Recognition of a SigE family sigma factor by a helical minibinder

A tryptophan, set beside a tyrosine, is the landmark of this site on a SigE family RNA polymerase sigma factor from Actinomycetes. Around it lies a largely helical surface of nonpolar side chains, bordered by arginines. The binder is an 81-residue miniprotein. All structures and changes in binding described here come from computation, not measurement.

Target sequence: MTDEDEAAFDEFVAARSTALLRTAILVCGASAHDAEDLVQGALEKVYRHWSRIRADNPEAYARKVVVNSAITRSRRRRVIQEITFAAPPDTPVDAPDLGLREAMLTELRKLPARMRAVLVLRYWEDQSEAETAAQLGCSVGTVKSQAARGLARIREAMVEGVPA

Starting binder sequence: MDEEMIEEFVDLAAEFIIQLALYSVAGASLEELKELLDKIERKLEKFGEKYGNDELFDVMIAKFRDLVKEFEDSFEEKARR

Co-folded model of the target and the binder:
Amino acid sequence: MTDEDEAAFDEFVAARSTALLRTAILVCGASAHDAEDLVQGALEKVYRHWSRIRADNPEAYARKVVVNSAITRSRRRRVIQEITFAAPPDTPVDAPDLGLREAMLTELRKLPARMRAVLVLRYWEDQSEAETAAQLGCSVGTVKSQAARGLARIREAMVEGVPA
Amino acid sequence: MDEEMIEEFVDLAAEFIIQLALYSVAGASLEELKELLDKIERKLEKFGEKYGNDELFDVMIAKFRDLVKEFEDSFEEKARR
């Protein structure tokens, strides 16, 4: 990597790392620490391939890495929970009145990782169904069905969390 | 009752709620939230142009705006801390 290439990479990181972190937080569903690890890993991959991807939308490449790594990490976590019979964290039964906002956030975090990734790409990143399918490596039909299921779960939480 | 109008509104409302929830989780600023709310209002206006002479439509829109106001107030409380 030349000095000019490295300076351009540093500029890319400075310009885009906050947006990548927000995407990572949304798709991760876990702690902010996990999201920072995902972004760091994606930026390392961008750095390794910088001369190739520099002129060809490096932010989209980094986003793809973040999103797909988050899905993979969630599958590993689910398998470990099944083997150890570990229960997911519970919401306190006597929690104060949780408004609609907290109910929506809780449901978002409960979604399967691919379903959450579809919602993030469609509604946070404003990607089309076709763009989302290409980024996730799945069919447009899968994107449509995952989005519909995710919306349905959020609608159910909306009814539960706030009087209509 | 117009089933087509209700289905279209329910889908639109669910989309807006997802966007509001994602903005909240991402730690969006109040300014970013207001930009989203402007986009939502523009889409509601277009929806209203299509269906705007129906009393059920007016009730549904009013209830949805109350929900959006709740999200906005929650953001403002956090911003003041």

At the outset, the binder's first helix lies along the nonpolar surface, its second contributes a salt bridge, and its third meets target L100, R101, M104 and M158. Each design is made from, and compared with, the best one so far, called the parent. Mutations always refer to the binder.

1. The design with D2->R and L22->F is predicted to bind more strongly than its parent. Position 2 has no lasting contact with the target either way. Binder L22, in the first helix, sits among target L26, L108, V120, Y123 and W124; the phenylalanine trades Y123 for L119, and the backbone of binder A26 and G27 gains hydrogen bonds to target R22. The larger ring probably fills this hydrophobic pocket better. Both mutations are carried forward.

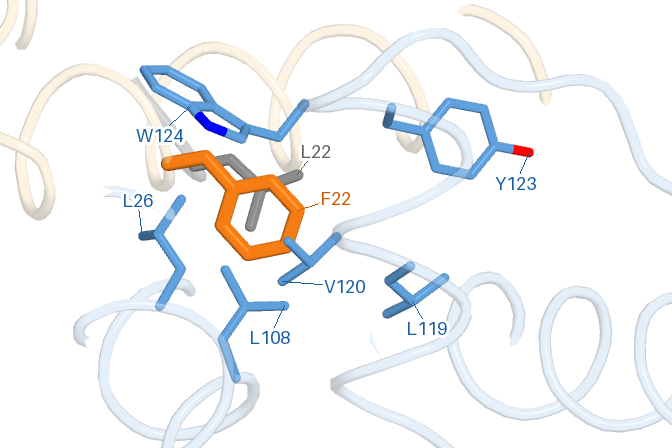
L22->F among target L26, L108, L119, V120, Y123 and W124, with the old side chain gray, the new one orange and target residues blue. The close-ups each come from a single predicted structure, whose polar contacts are dashed; the text goes by what most predictions agree on, which may be fewer bonds.

2. The E15->K, F22->L design should bind less tightly than the parent. In the first helix, K15 keeps the glutamate's contact with target Y123 and adds a salt bridge to target D126. The leucine, however, reaches only target L26 and W124, giving up L108, L119 and V120. Lost packing seems to outweigh the new ion pair.

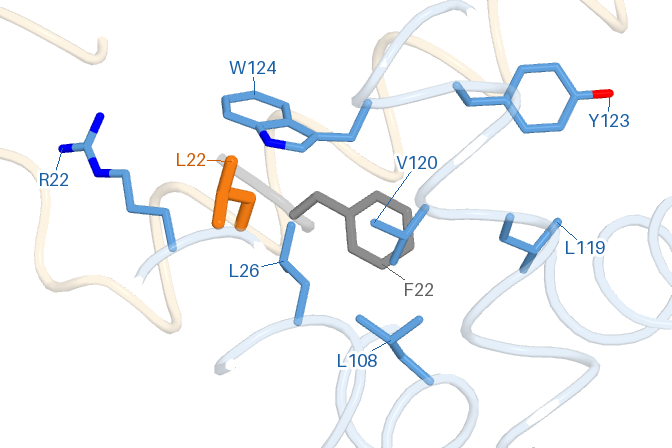
F22->L with target R22, L26, L108, L119, V120, Y123 and W124.

3. With E15->D and F22->H, predicted binding falls far below the parent's. No reliable bound structure emerges, so the cause can only be inferred. Aspartate shortens the side chain resting on target Y123, while histidine keeps a ring but brings polar nitrogens into a hydrophobic pocket.

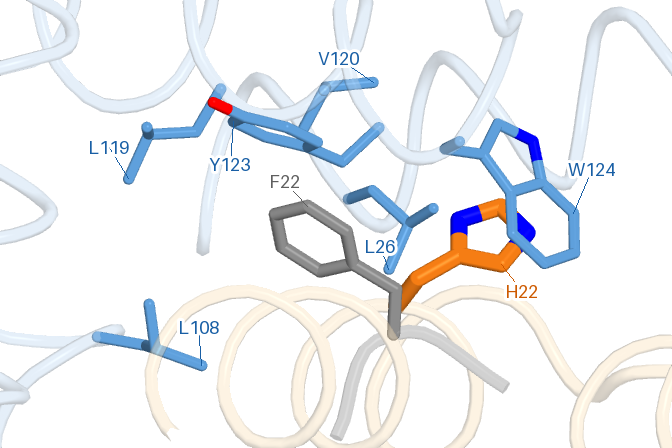
F22->H, overlaid on the parent's pose, with target L26, L108, L119, V120, Y123 and W124.

4. E32->V and E70->Q render the binder less potent in the model. Binder E32, in the second helix, forms a salt bridge with target R22, whereas valine merely grazes target W124. The backbone hydrogen bonds to that arginine also disappear. In the third helix, Q70 loses the glutamate's light contact with target L100 and R101. Removing acids near these arginines plausibly costs electrostatic attraction.

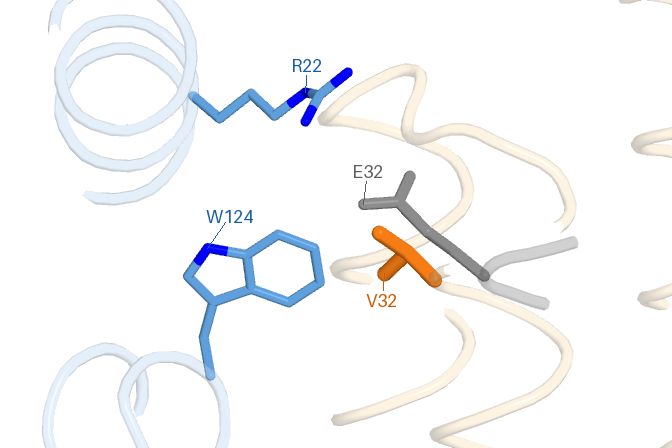
E32->V with target R22 and W124.

5. For A14->V with L20->I, computed binding is about on par with the parent's. Both lie in the first helix, but position 20 stays out of steady contact. Valine extends the alanine's contact with target I154 to L151, R155 and M158. Meanwhile binder I17 loses target I154 and binder I18 loses target L119, so the added bulk may only redistribute the packing. The parent is retained.

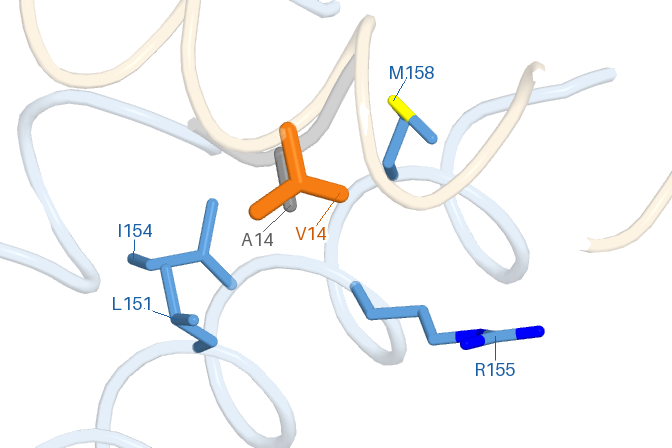
A14->V with target L151, I154, R155 and M158.

6. The I18->K, A26->G design is expected to bind far less tightly than the parent. The model cannot place it with confidence. In the parent's first helix, I18 nestles among target L119, Y123, L151 and I154, where a lysine would probably have to bury its charge. Glycine removes the methyl group that meets target R22, L26 and W124, and may loosen the end of the helix.

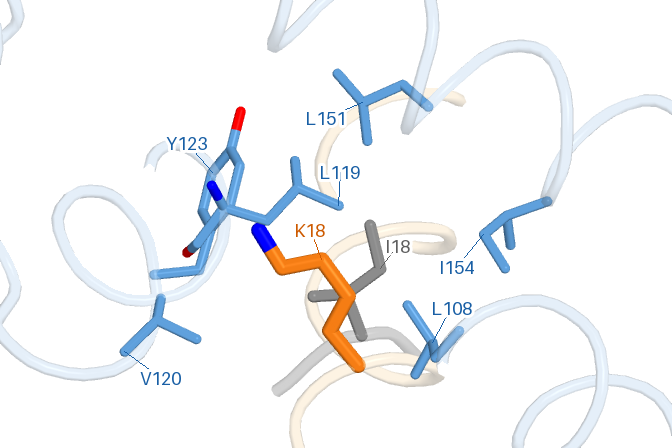
I18->K, overlaid on the parent's pose, with target L108, L119, V120, Y123, L151 and I154.

7. The Q19->N, Y23->S design underperforms the parent by a wide margin in predicted binding. Binder Q19 lies against target Y123 and hydrogen-bonds to its backbone; the shorter asparagine keeps the contact but loses the bond. One helical turn along, binder Y23 rests on target W124, which serine hardly reaches. Both side chains appear too short for this aromatic pair.

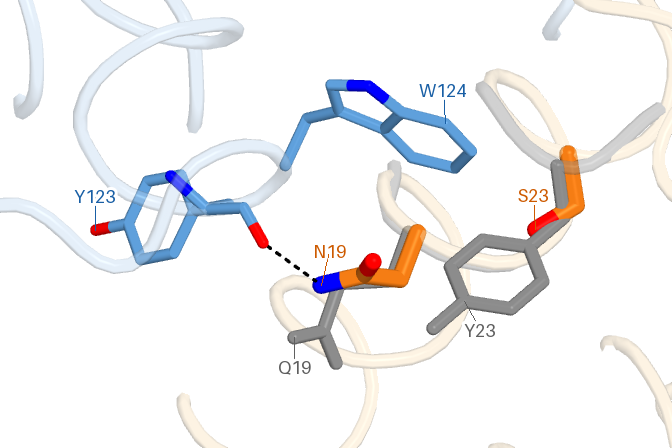
Q19->N and Y23->S with target Y123 and W124.

8. F71->E and S74->Q lower the binder's predicted potency. In the third helix, E71 preserves the phenylalanine's contact with target R101 and adds a salt bridge and a backbone hydrogen bond. Q74 loses the serine's hydrogen bond to that arginine, only brushing it and target D97. Binder A13 and I17 also lose contact with target M158 and I154, respectively. The new ion pair does not appear to repay these losses.

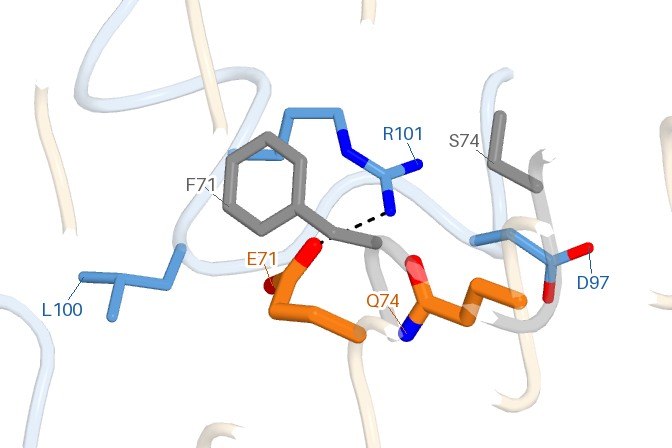
F71->E and S74->Q with target D97, L100 and R101.

9. With D11->N and I17->W in the first helix, modelled binding is roughly equal to the parent's. The salt bridge from binder D11 to target R155 becomes a hydrogen bond. Isoleucine contacts target M104 and I154, while tryptophan reaches L100 and M158 instead, and binder L67 loses its contact with target L100. This looks like an even exchange, and neither mutation is kept.

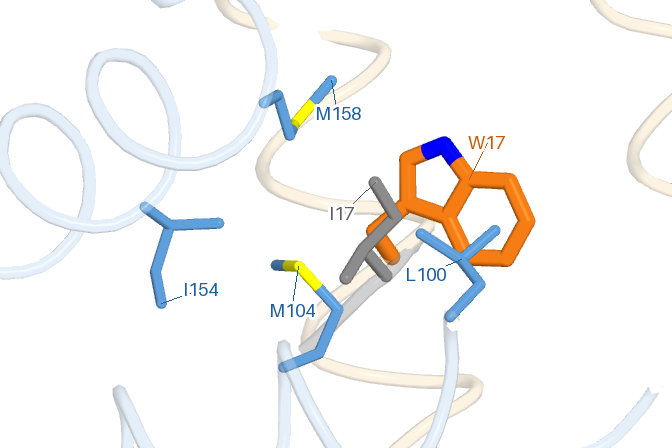
I17->W with target L100, M104, I154 and M158.

10. The I18->E, F71->H design should bind much less tightly than the parent. It yields no dependable complex. Glutamate would put a charge among target L119, L151 and I154, and histidine makes the ring beside target R101 more polar. Designs with either charge at position 18 now fare badly, suggesting a need for hydrocarbon there, although each carries another mutation.

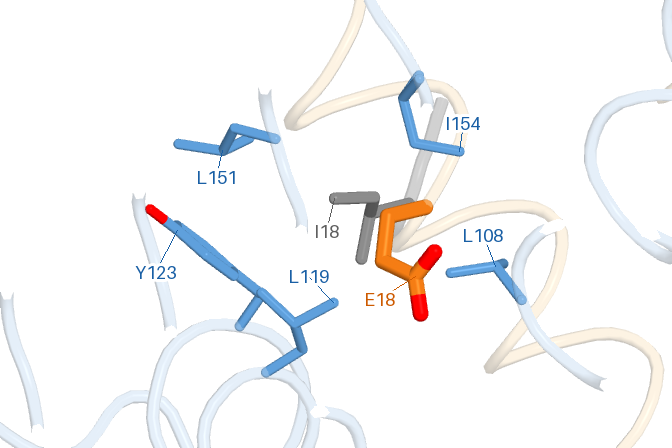
I18->E, overlaid on the parent's pose, with target L108, L119, Y123, L151 and I154.

11. With I17->G and S74->H, the design outperforms the parent in computed binding. Glycine gives up target I154 and keeps only a trace of contact with M104, while H74 lies against target R101 in place of the serine's hydrogen bond. The third helix engages further: binder K63 meets target V162, binder L67 meets target M104, and binder E70 hydrogen-bonds to the backbone of target L100. Removing the isoleucine may let this helix settle closer, though the histidine could equally be responsible. Both mutations pass into the new parent.

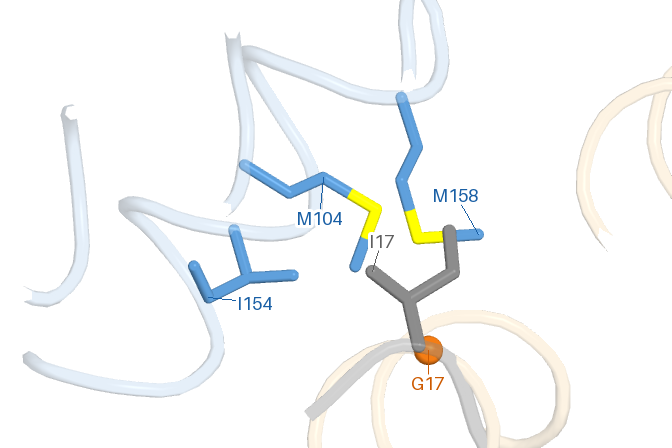
I17->G with target M104, I154 and M158.

12. D11->S and A21->S leave the binder less potent by prediction. S11 has no steady target contact, forfeiting the salt bridge to R155 and lacking even the hydrogen bond that asparagine makes. Binder A21, further along the first helix, lightly touches target L105 and L108. Serine also grazes target M104, but these nonpolar side chains offer its hydroxyl little. Either change could explain the decline.

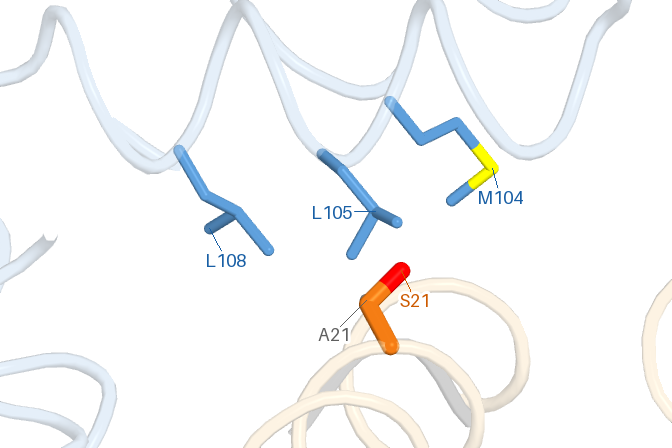
A21->S with target M104, L105 and L108.

13. For E15->F with K63->Q, predicted binding is far weaker than the parent's. F15 contacts target Y123 as glutamate does, but binder Q19 loses its packing against that ring. Q63 abandons both the lysine's hydrogen bond to the backbone of target G161 and its contact with V162. The third helix may thus lose an anchor, but with other contacts both gained and lost, the size of the drop is not fully explained.

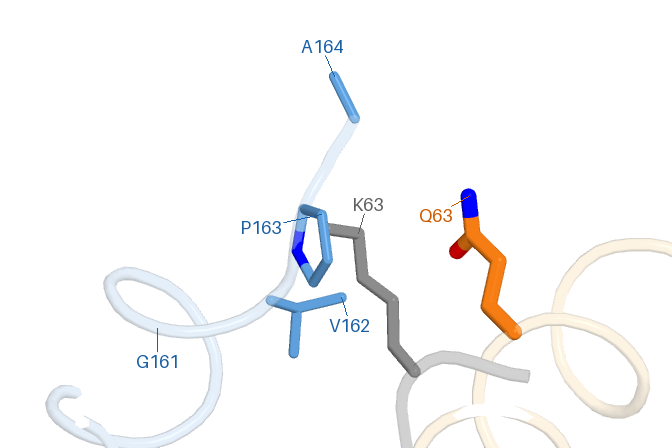
K63->Q with target G161, V162, P163 and A164.

14. The E15->D, F71->Q design is expected to bind far more weakly than the parent. No trustworthy binding mode is found. The mutations shorten the side chain against target Y123 and remove the ring against target R101. E15->D also features in design 3, and F71 is replaced in designs 8 and 10, so both are suspects.

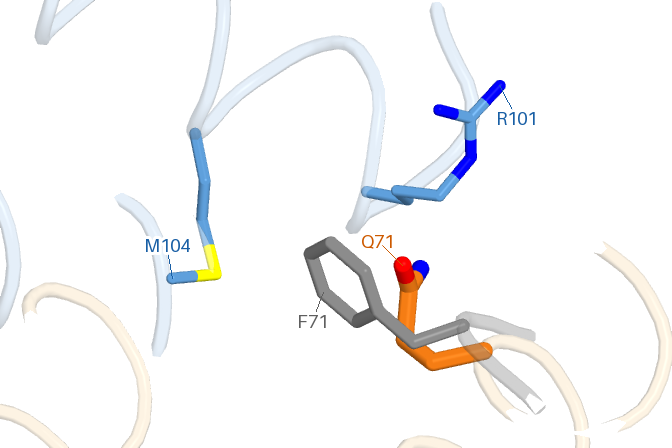
F71->Q, overlaid on the parent's pose, with target R101 and M104.

15. With V10->F and S24->E, modelled binding surpasses the parent's. Near the start of the first helix, F10 meets target R155 and V159 as valine does, but offers a broader face. Binder S24 only skims target R101 and L105, whereas glutamate forms a salt bridge with the arginine and rests on the leucine. Binder E7 also gains a salt bridge to target R155. Charge pairing at both ends of the helix probably helps, and both mutations are kept.

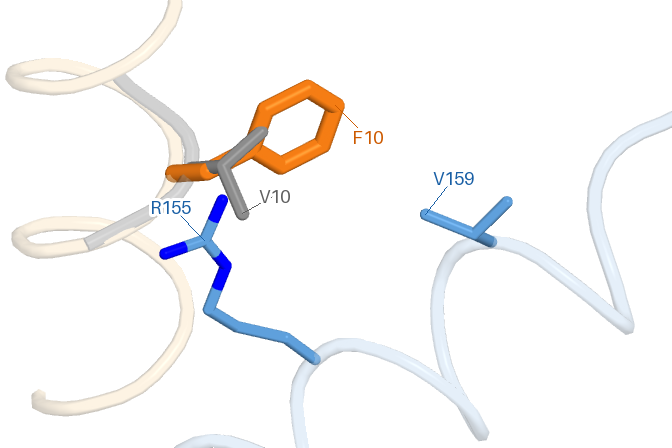
V10->F with target R155 and V159.

16. Q19->H and F22->I render the binder far less potent in the prediction. Histidine preserves the glutamine's packing and backbone hydrogen bond with target Y123. Isoleucine retains target L26, V120 and W124 but loses L108 and L119, and binder I18 loses target L151. An underfilled pocket is the likelier cause, in keeping with the leucine designs.

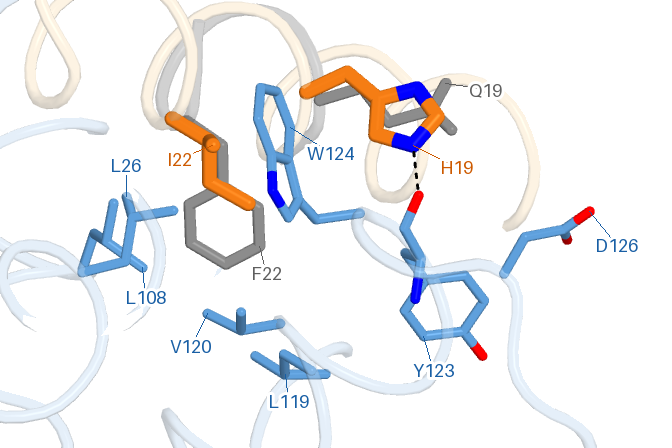
F22->I and Q19->H with target L26, L108, L119, V120, Y123, W124 and D126.

The best design overall is design 15, which carries D2->R, V10->F, I17->G, L22->F, S24->E and S74->H. Its interface is modelled with confidence, and it is predicted to bind far better than the starting binder.

Final binder sequence: MREEMIEEFFDLAAEFGIQLAFYEVAGASLEELKELLDKIERKLEKFGEKYGNDELFDVMIAKFRDLVKEFEDHFEEKARR

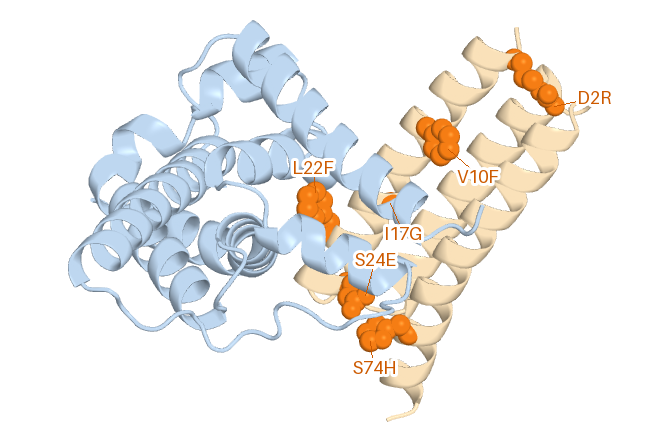
The final complex, with the target pale blue, the binder pale orange and side chains that differ from the start as orange spheres.

Since the mutations come in pairs, individual preferences remain inferences. The predictions favor a hydrophobic core on the binder's first helix: phenylalanine at position 22 for the pocket between target L108 and W124, and isoleucine at 18 against target L119, L151 and I154. Beside these, binder E15, Q19 and Y23 supply the reach to cover target Y123 and W124. Position 17 needs no large side chain, and the best design has glycine there.

At the rim, the predictions favor acids facing the target's arginines: binder E7 and D11 at R155, E24 at R101 and E32 at R22. Rings accompany them, with binder F10 against target R155 and binder F71 and H74 against target R101, while binder K63 and L67 add support from the third helix. The changes to avoid are charge at position 18, smaller or polar residues at 22, shorter side chains at 15, 19 and 23, polar replacements for F71, and salt bridges gained at the expense of packing.